A tryptophan lies on a strand at one side of our binding site, with lysine and arginine side chains nearby. It belongs to the target, an ASCH domain-containing protein from the Patescibacteria group. Our minibinder has 75 residues and meets it with two helices and a tail.

Target sequence: MKTWTLRFRAVDKKNFDELRSGIKAVETRAATIKYQPIEKGDTLIFVCGKDKFSKTISKKTHFKSIDAMFRKIPYKKIMPDLSSKEEAKKRYYSYPNYKEKIKEFGLLAFELK

Starting binder: SLTQYEKQFIDQVPHSIKVFRENIARIIREGGSDTKEDIRKEIKRFKRQLSELKTDFKLEVAAEANGGKSTIPYQ

Every structure and effect on binding here is a computed estimate, presumably reasonable but never measured. Substitutions are always in the binder, and each design is built on and compared with the baseline, the best design so far.

Leu53, on the binder's second helix, rests against target Ile33 and Lys34. Would you expect L53K to keep, gain or lose binding?

Prediction: Likely to lose a great deal. No reliable bound arrangement emerges. Lysine probably spoils a nonpolar contact while bringing positive charge up to target Lys34. Leucine stays.

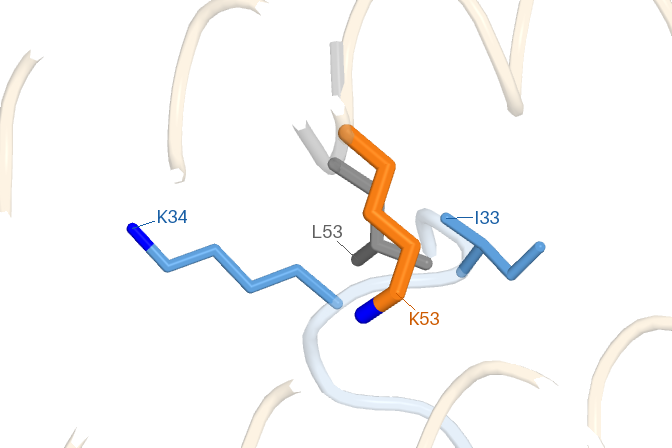
L53K beside target Ile33 and Lys34, with the old side chain gray, the new one orange and target residues blue. Here and below, any dashes link polar atoms that lie close in one sampled model; only those that persist from model to model count as bonds in the text.

The binder's terminal Gln75 hydrogen-bonds to target Thr28, backbone to backbone, and lies against Arg29, Tyr95 and Tyr98. Is Q75G worth making?

Prediction: Probably, yes; a gain in binding is expected. Gly75 only grazes target Tyr35, so the contacts do not explain the improvement. Q75G enters the baseline.

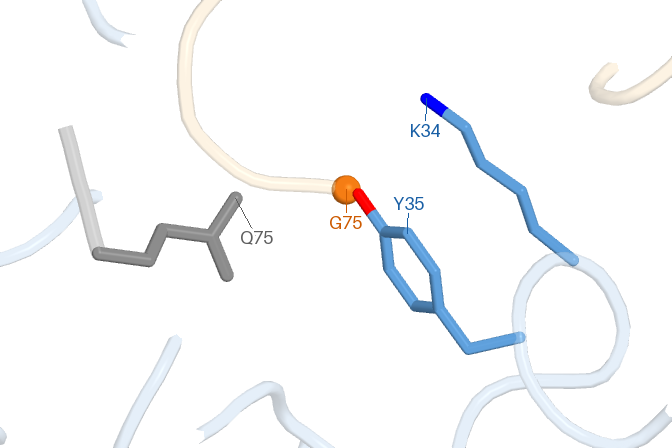
Q75G with target Lys34 and Tyr35, the old binder overlaid on the new pose.

Binder Glu60, on the second helix, now forms a salt bridge with target Arg7. Would ordering E60K give us a better binder?

Prediction: No, a far worse one, with no dependable placement on the target. Reversing the charge near Arg7 plausibly turns attraction into repulsion. We keep the baseline.

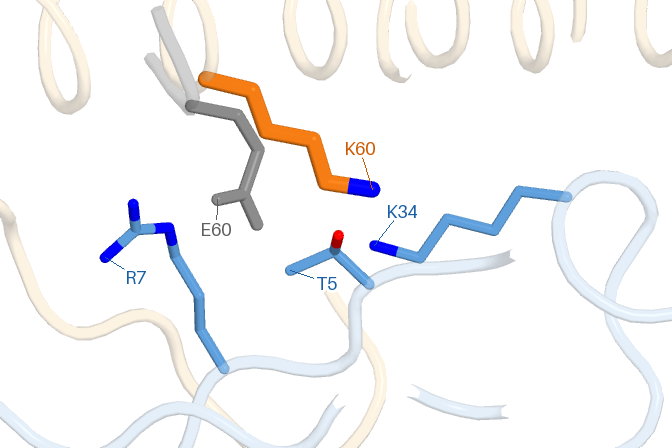
E60K with target Thr5, Arg7 and Lys34.

On the first helix, binder Asp11 touches target Lys2 and Trp4 and pairs with the lysine's charge. Will the target be bound less tightly after D11G?

Prediction: Yes, much less tightly, and the complex becomes uncertain. Glycine leaves no side chain to cover those residues and tends to loosen helices; either could matter. We discard it.

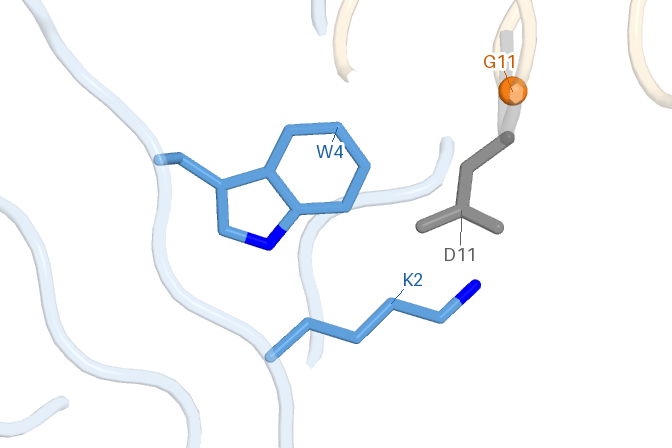
D11G with target Lys2 and Trp4.

Binder Gln12, on the first helix, hydrogen-bonds to the backbone of target Lys34, while Gly68 in the tail brushes target Arg7 and Gly49. Which direction does binding move with Q12D+G68M?

Prediction: Downward. Asp12 forms a salt bridge with target Lys34 and Met68 a backbone hydrogen bond with target Arg9, but the binder sits differently. We cannot divide the blame, and keep neither substitution.

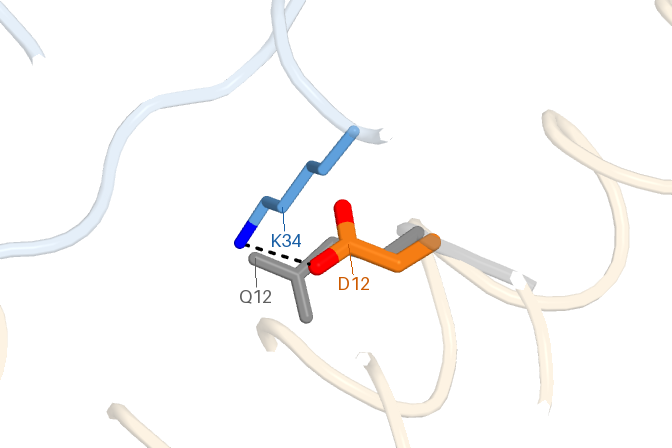
Q12D with target Lys34, the old binder overlaid on the new pose.

Early in the first helix, binder Gln4 lies against target Thr3 and hydrogen-bonds to its backbone. Is Q4V affinity-enhancing, affinity-reducing or affinity-neutral?

Prediction: Strongly affinity-reducing, with no convincing complex. Valine's short, nonpolar side chain cannot supply that hydrogen bond, which may explain the loss. Gln4 remains.

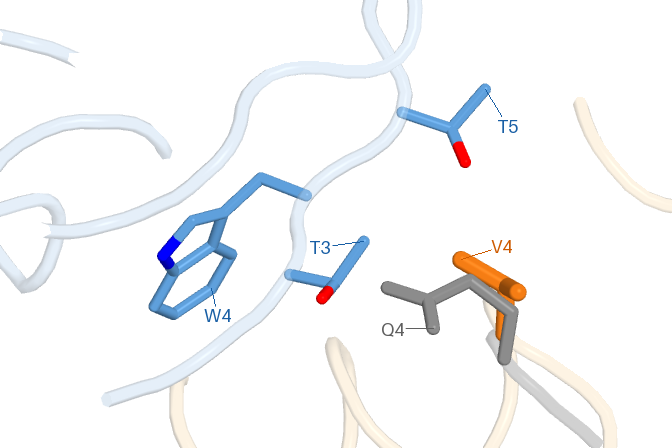
Q4V with target Thr3, Trp4 and Thr5.

One turn along, binder Gln8 contacts target Trp4 and hydrogen-bonds to the backbone and side chain of Thr5. Can you tell me whether Q8N should keep, gain or lose binding?

Prediction: Likely to gain. Asn8 still touches Trp4 and bonds to the backbone of both target Thr3 and Thr5. Binder Gln12 and Gln49 also gain packing against target Lys34 and Phe105, respectively. The shorter amide seems to fit this strand better, and we adopt it.

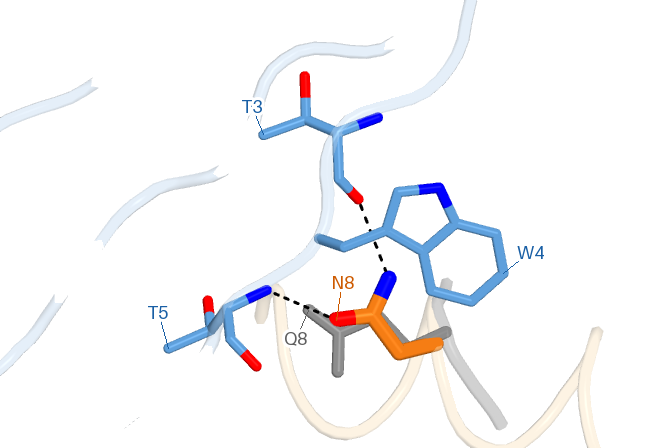
Q8N with target Thr3, Trp4 and Thr5.

Binder Asp11 pairs with target Lys2 and touches Trp4; binder Glu60 forms salt bridges with target Arg7 and Lys34. Is D11L+E60D worth a try?

Prediction: Probably, yes; binding should improve. Leu11 gives up the salt bridge but still lies against Lys2 and Trp4, while Asp60 retains the bridge to Lys34. Leucine may suit the tryptophan ring and the lysine's hydrocarbon stem, though neither substitution can claim the gain alone. Both join the baseline.

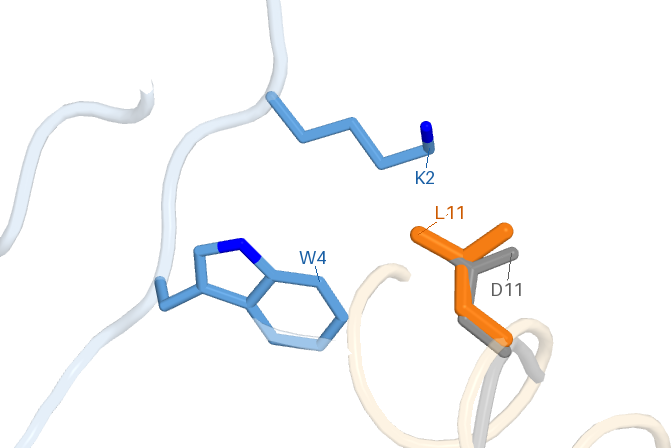
D11L with target Lys2 and Trp4.

Binder Asn8 bonds to the target backbone at Thr3 and Thr5, while Gly75 skims target Ala30, Tyr35, Tyr98 and Lys101. Would N8Q+G75Q buy us a better binder?

Prediction: No, a much worse one. Gln75 reaches target Lys24, Thr28, Arg29, Tyr95 and Tyr98, and its tail neighbours engage Tyr95. Yet Gln8 loses the bond to Thr3, and binder Glu64 its salt bridge to target Lys52. The added tail contacts apparently do not compensate, and the baseline stands.

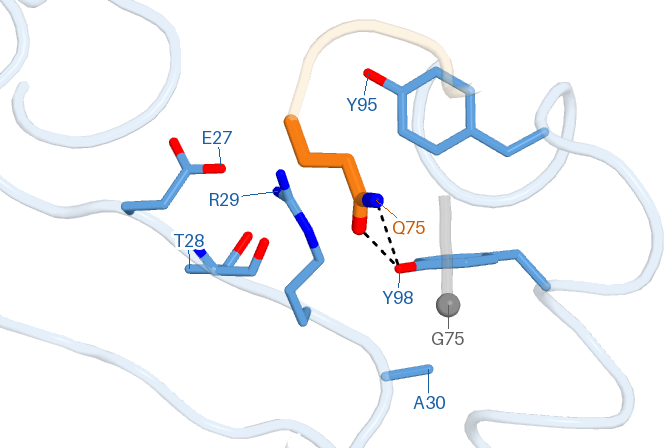
G75Q with target Thr28, Arg29, Tyr95 and Tyr98, the old binder overlaid on the new pose.

Binder Asn8 also touches target Trp4, and Gln49, on the second helix, leans on target Ile33 and Phe105. Will N8Y+Q49H loosen the hold on the target?

Prediction: Yes, greatly, leaving no trustworthy bound structure. Tyrosine may be too bulky where asparagine meets the strand, but histidine could contribute too. Neither goes forward.

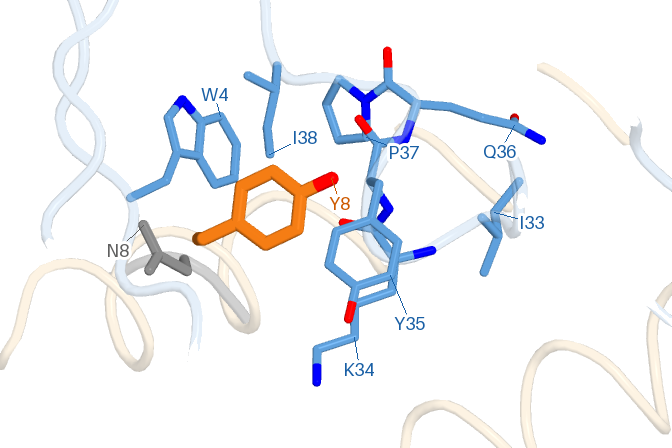
N8Y with target Trp4 and Ile33 through Ile38, the variant overlaid on the earlier design's pose.

Binder Val19, on the first helix, only just reaches target Gln36. Which way does V19N move binding?

Prediction: Downward, although Asn19 hydrogen-bonds to Gln36 and binder Pro73 gains contact with target Arg9. Perhaps the bond does not repay the cost of shedding water and placing asparagine in a helix. Valine stays.

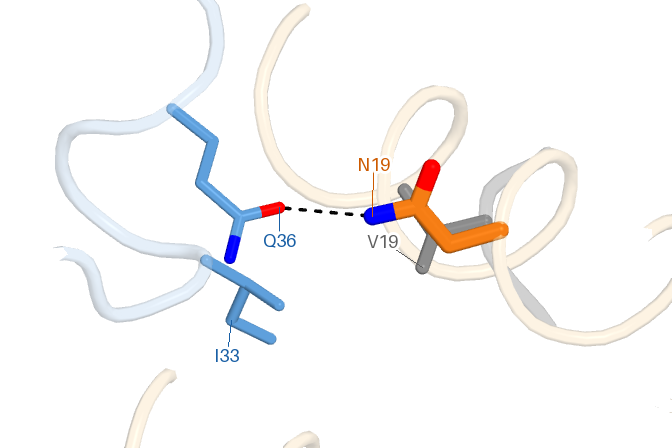
V19N with target Ile33 and Gln36.

Return to binder Gly75, lightly touching target Ala30, Tyr35, Tyr98 and Lys101. How would you categorise G75Q alone: enhancing, reducing or neutral for affinity?

Prediction: About neutral, so we retain glycine. Gln75 settles against target Tyr95. Glycine's earlier advantage seems to depend on context, and the loss with N8Q+G75Q now points toward position 8 or the combination.

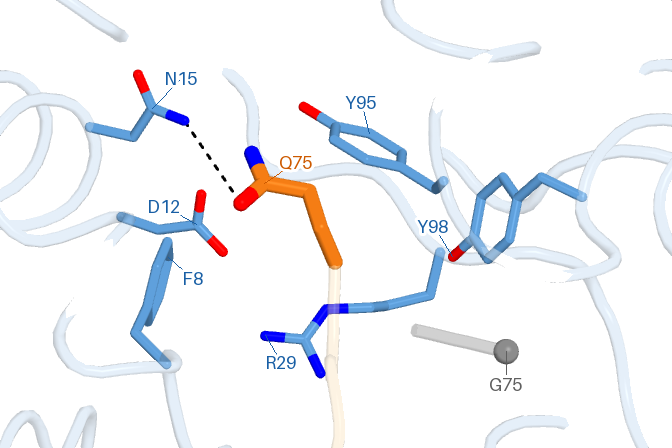
G75Q with target Phe8, Arg29, Tyr95 and Tyr98, the old binder overlaid on the new pose.

Binder Asp60 has a salt bridge to target Lys34. Do you expect D60W to keep, gain or lose binding?

Prediction: Likely to lose heavily, with no clear docking arrangement. Tryptophan adds bulk and, like lysine before it, removes the negative charge, suggesting that this position needs an acid. Asp60 stays.

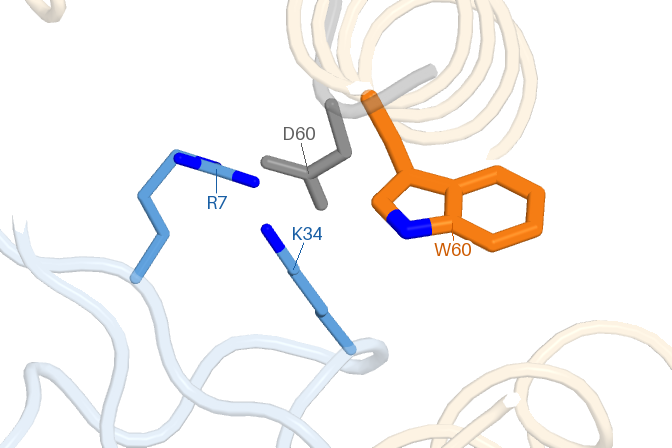
D60W with target Arg7 and Lys34, the variant overlaid on the earlier design's pose.

In the binder's tail, Gly68 makes only glancing contact with target Arg7 and Gly49. Is G68Q worth it?

Prediction: Not for binding; little change is expected. Gln68 finds no lasting partner on the target and probably faces solvent. The baseline is unchanged.

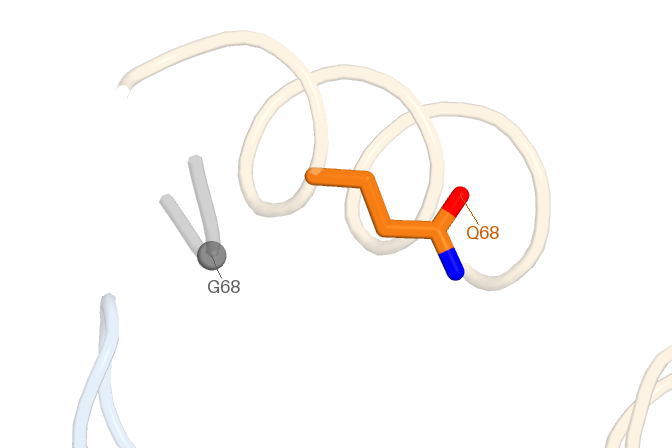
G68Q, the old binder overlaid on the new pose, with no target residue near enough to draw.

Binder His15, on the first helix, hydrogen-bonds to target Gln36 and rests against Pro37. Would ordering H15Y get us a better binder?

Prediction: No, a roughly equivalent one. Tyr15 lies across target Ile33, Gln36 and Pro37 without the hydrogen bond, so broader packing may offset that loss. We keep histidine.

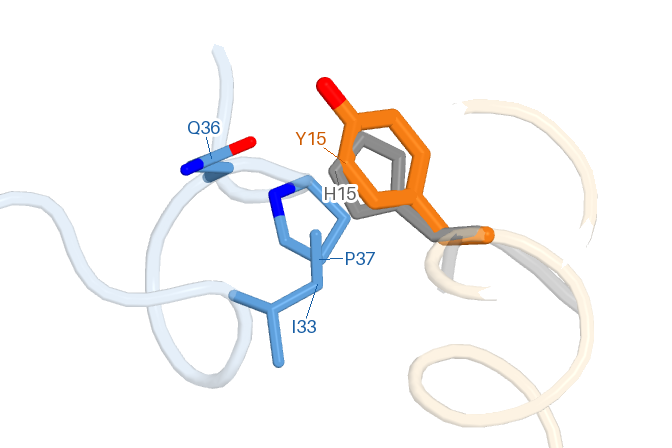
H15Y with target Ile33, Gln36 and Pro37.

Binder Leu53 still nestles against target Ile33 and Lys34. Will the target be held less tightly after L53Q?

Prediction: Yes, far less tightly; the binder cannot be placed with confidence. Glutamine is uncharged, so repulsion cannot explain both losses here. Nonpolar packing is the likelier shared need, and leucine remains.

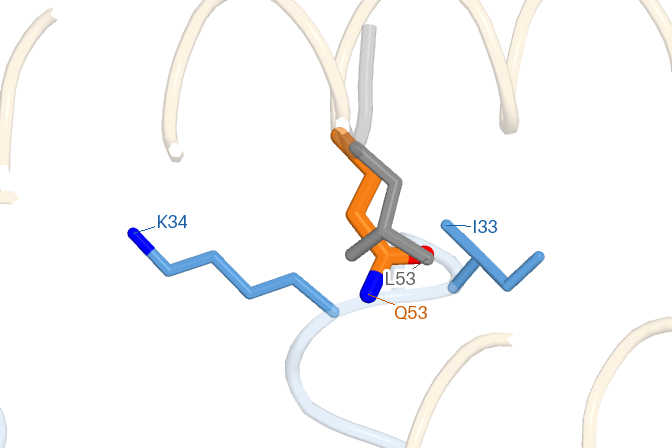
L53Q with target Ile33 and Lys34.

On the first helix, binder Tyr5 lies against target Thr5 and Arg7 and hydrogen-bonds to the arginine. Where does binding go with Y5D?

Prediction: Upward. Asp5 forms a salt bridge with Arg7, and binder Gly75 gains a hydrogen bond to target Thr28 through their backbones. Charge pairing seems to suit this arginine better than a ring does. Y5D joins the baseline.

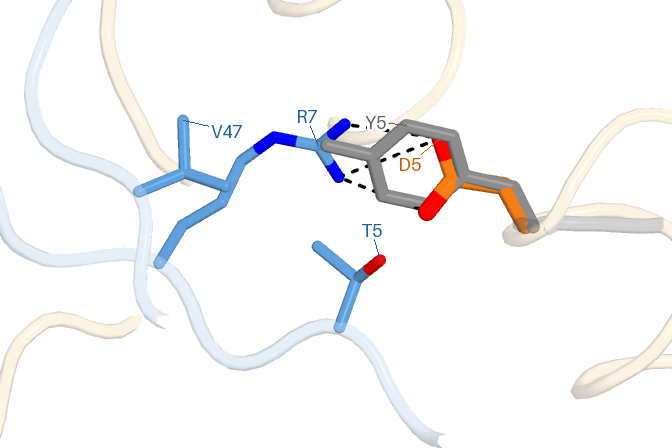
Y5D with target Thr5, Arg7 and Val47.

In this baseline, binder Asn8 still bonds to the backbone of target Thr3 and Thr5 and touches Trp4. Is N8Q alone affinity-enhancing, affinity-reducing or affinity-neutral?

Prediction: Affinity-reducing. Gln8 keeps the bond to Thr5 but loses Thr3, and binder Gln12 loses contact with target Trp4. An extra methylene apparently puts the amide out of register with the strand. Asparagine stays.

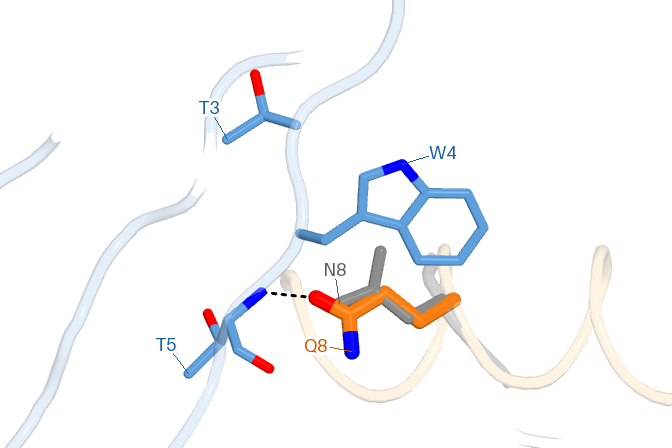
N8Q with target Thr3, Trp4 and Thr5.

Binder Ser70, in the tail, hydrogen-bonds to the backbone of target Arg7 and touches Phe8. Should S70T keep, gain or lose binding?

Prediction: Likely to keep it. Thr70 contacts target Arg9 instead, while binder Gly75 gains a backbone hydrogen bond with target Ala30. The tail seems to exchange comparable contacts, and we stay with serine.

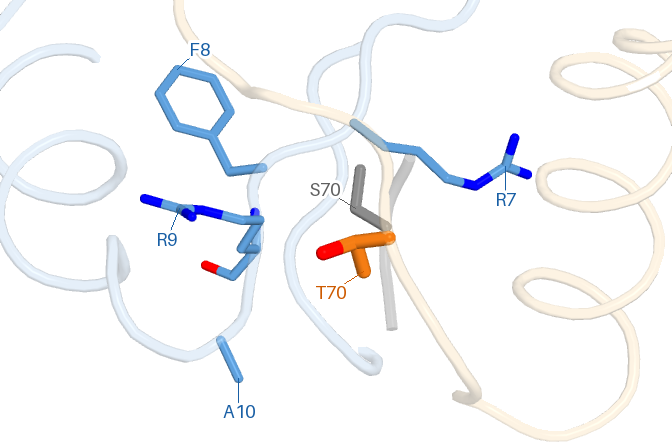
S70T with target Arg7, Phe8, Arg9 and Ala10.

The best design overall carries Y5D+Q8N+D11L+E60D+Q75G. It is predicted to bind far better than the starting binder, with a confidently modelled interface.

Final binder: SLTQDEKNFILQVPHSIKVFRENIARIIREGGSDTKEDIRKEIKRFKRQLSELKTDFKLDVAAEANGGKSTIPYG

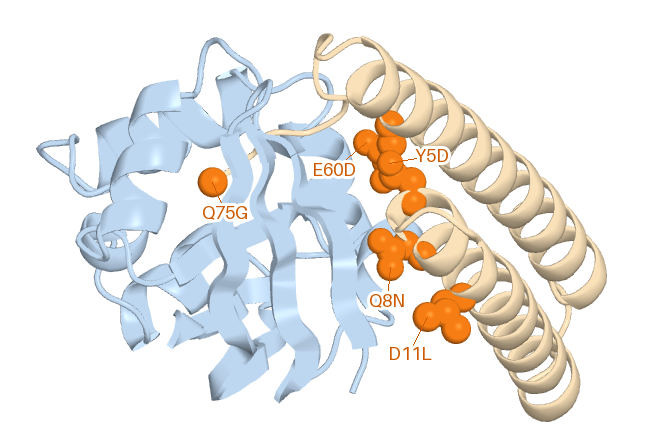
The whole final complex, with the target pale blue, the binder pale orange and side chains that differ from the start as orange spheres.

What, then, does this target want? Along its strand from Lys2 to Thr5, the predictions favor binder amides that reach the backbone: glutamine at position 4, and asparagine over glutamine at 8. They also favor a side chain at 11 that covers target Lys2 and Trp4. Leucine serves, though its gain appears only together with E60D.

Around target Arg7 and Lys34, the predictions favor acids at binder positions 5 and 60, with a nonpolar leucine at 53 against the lysine's stem. Valine is preferred to asparagine at 19, histidine and tyrosine do about equally well at 15, and the tail tolerates the single substitutions tried at 68, 70 and 75.

The changes to avoid, on these predictions, are polar residues at 53, lysine or tryptophan at 60, glycine at 11 and valine at 4. Be wary, too, of choosing a substitution just because it adds a contact: a new hydrogen bond or salt bridge can accompany weaker predicted binding.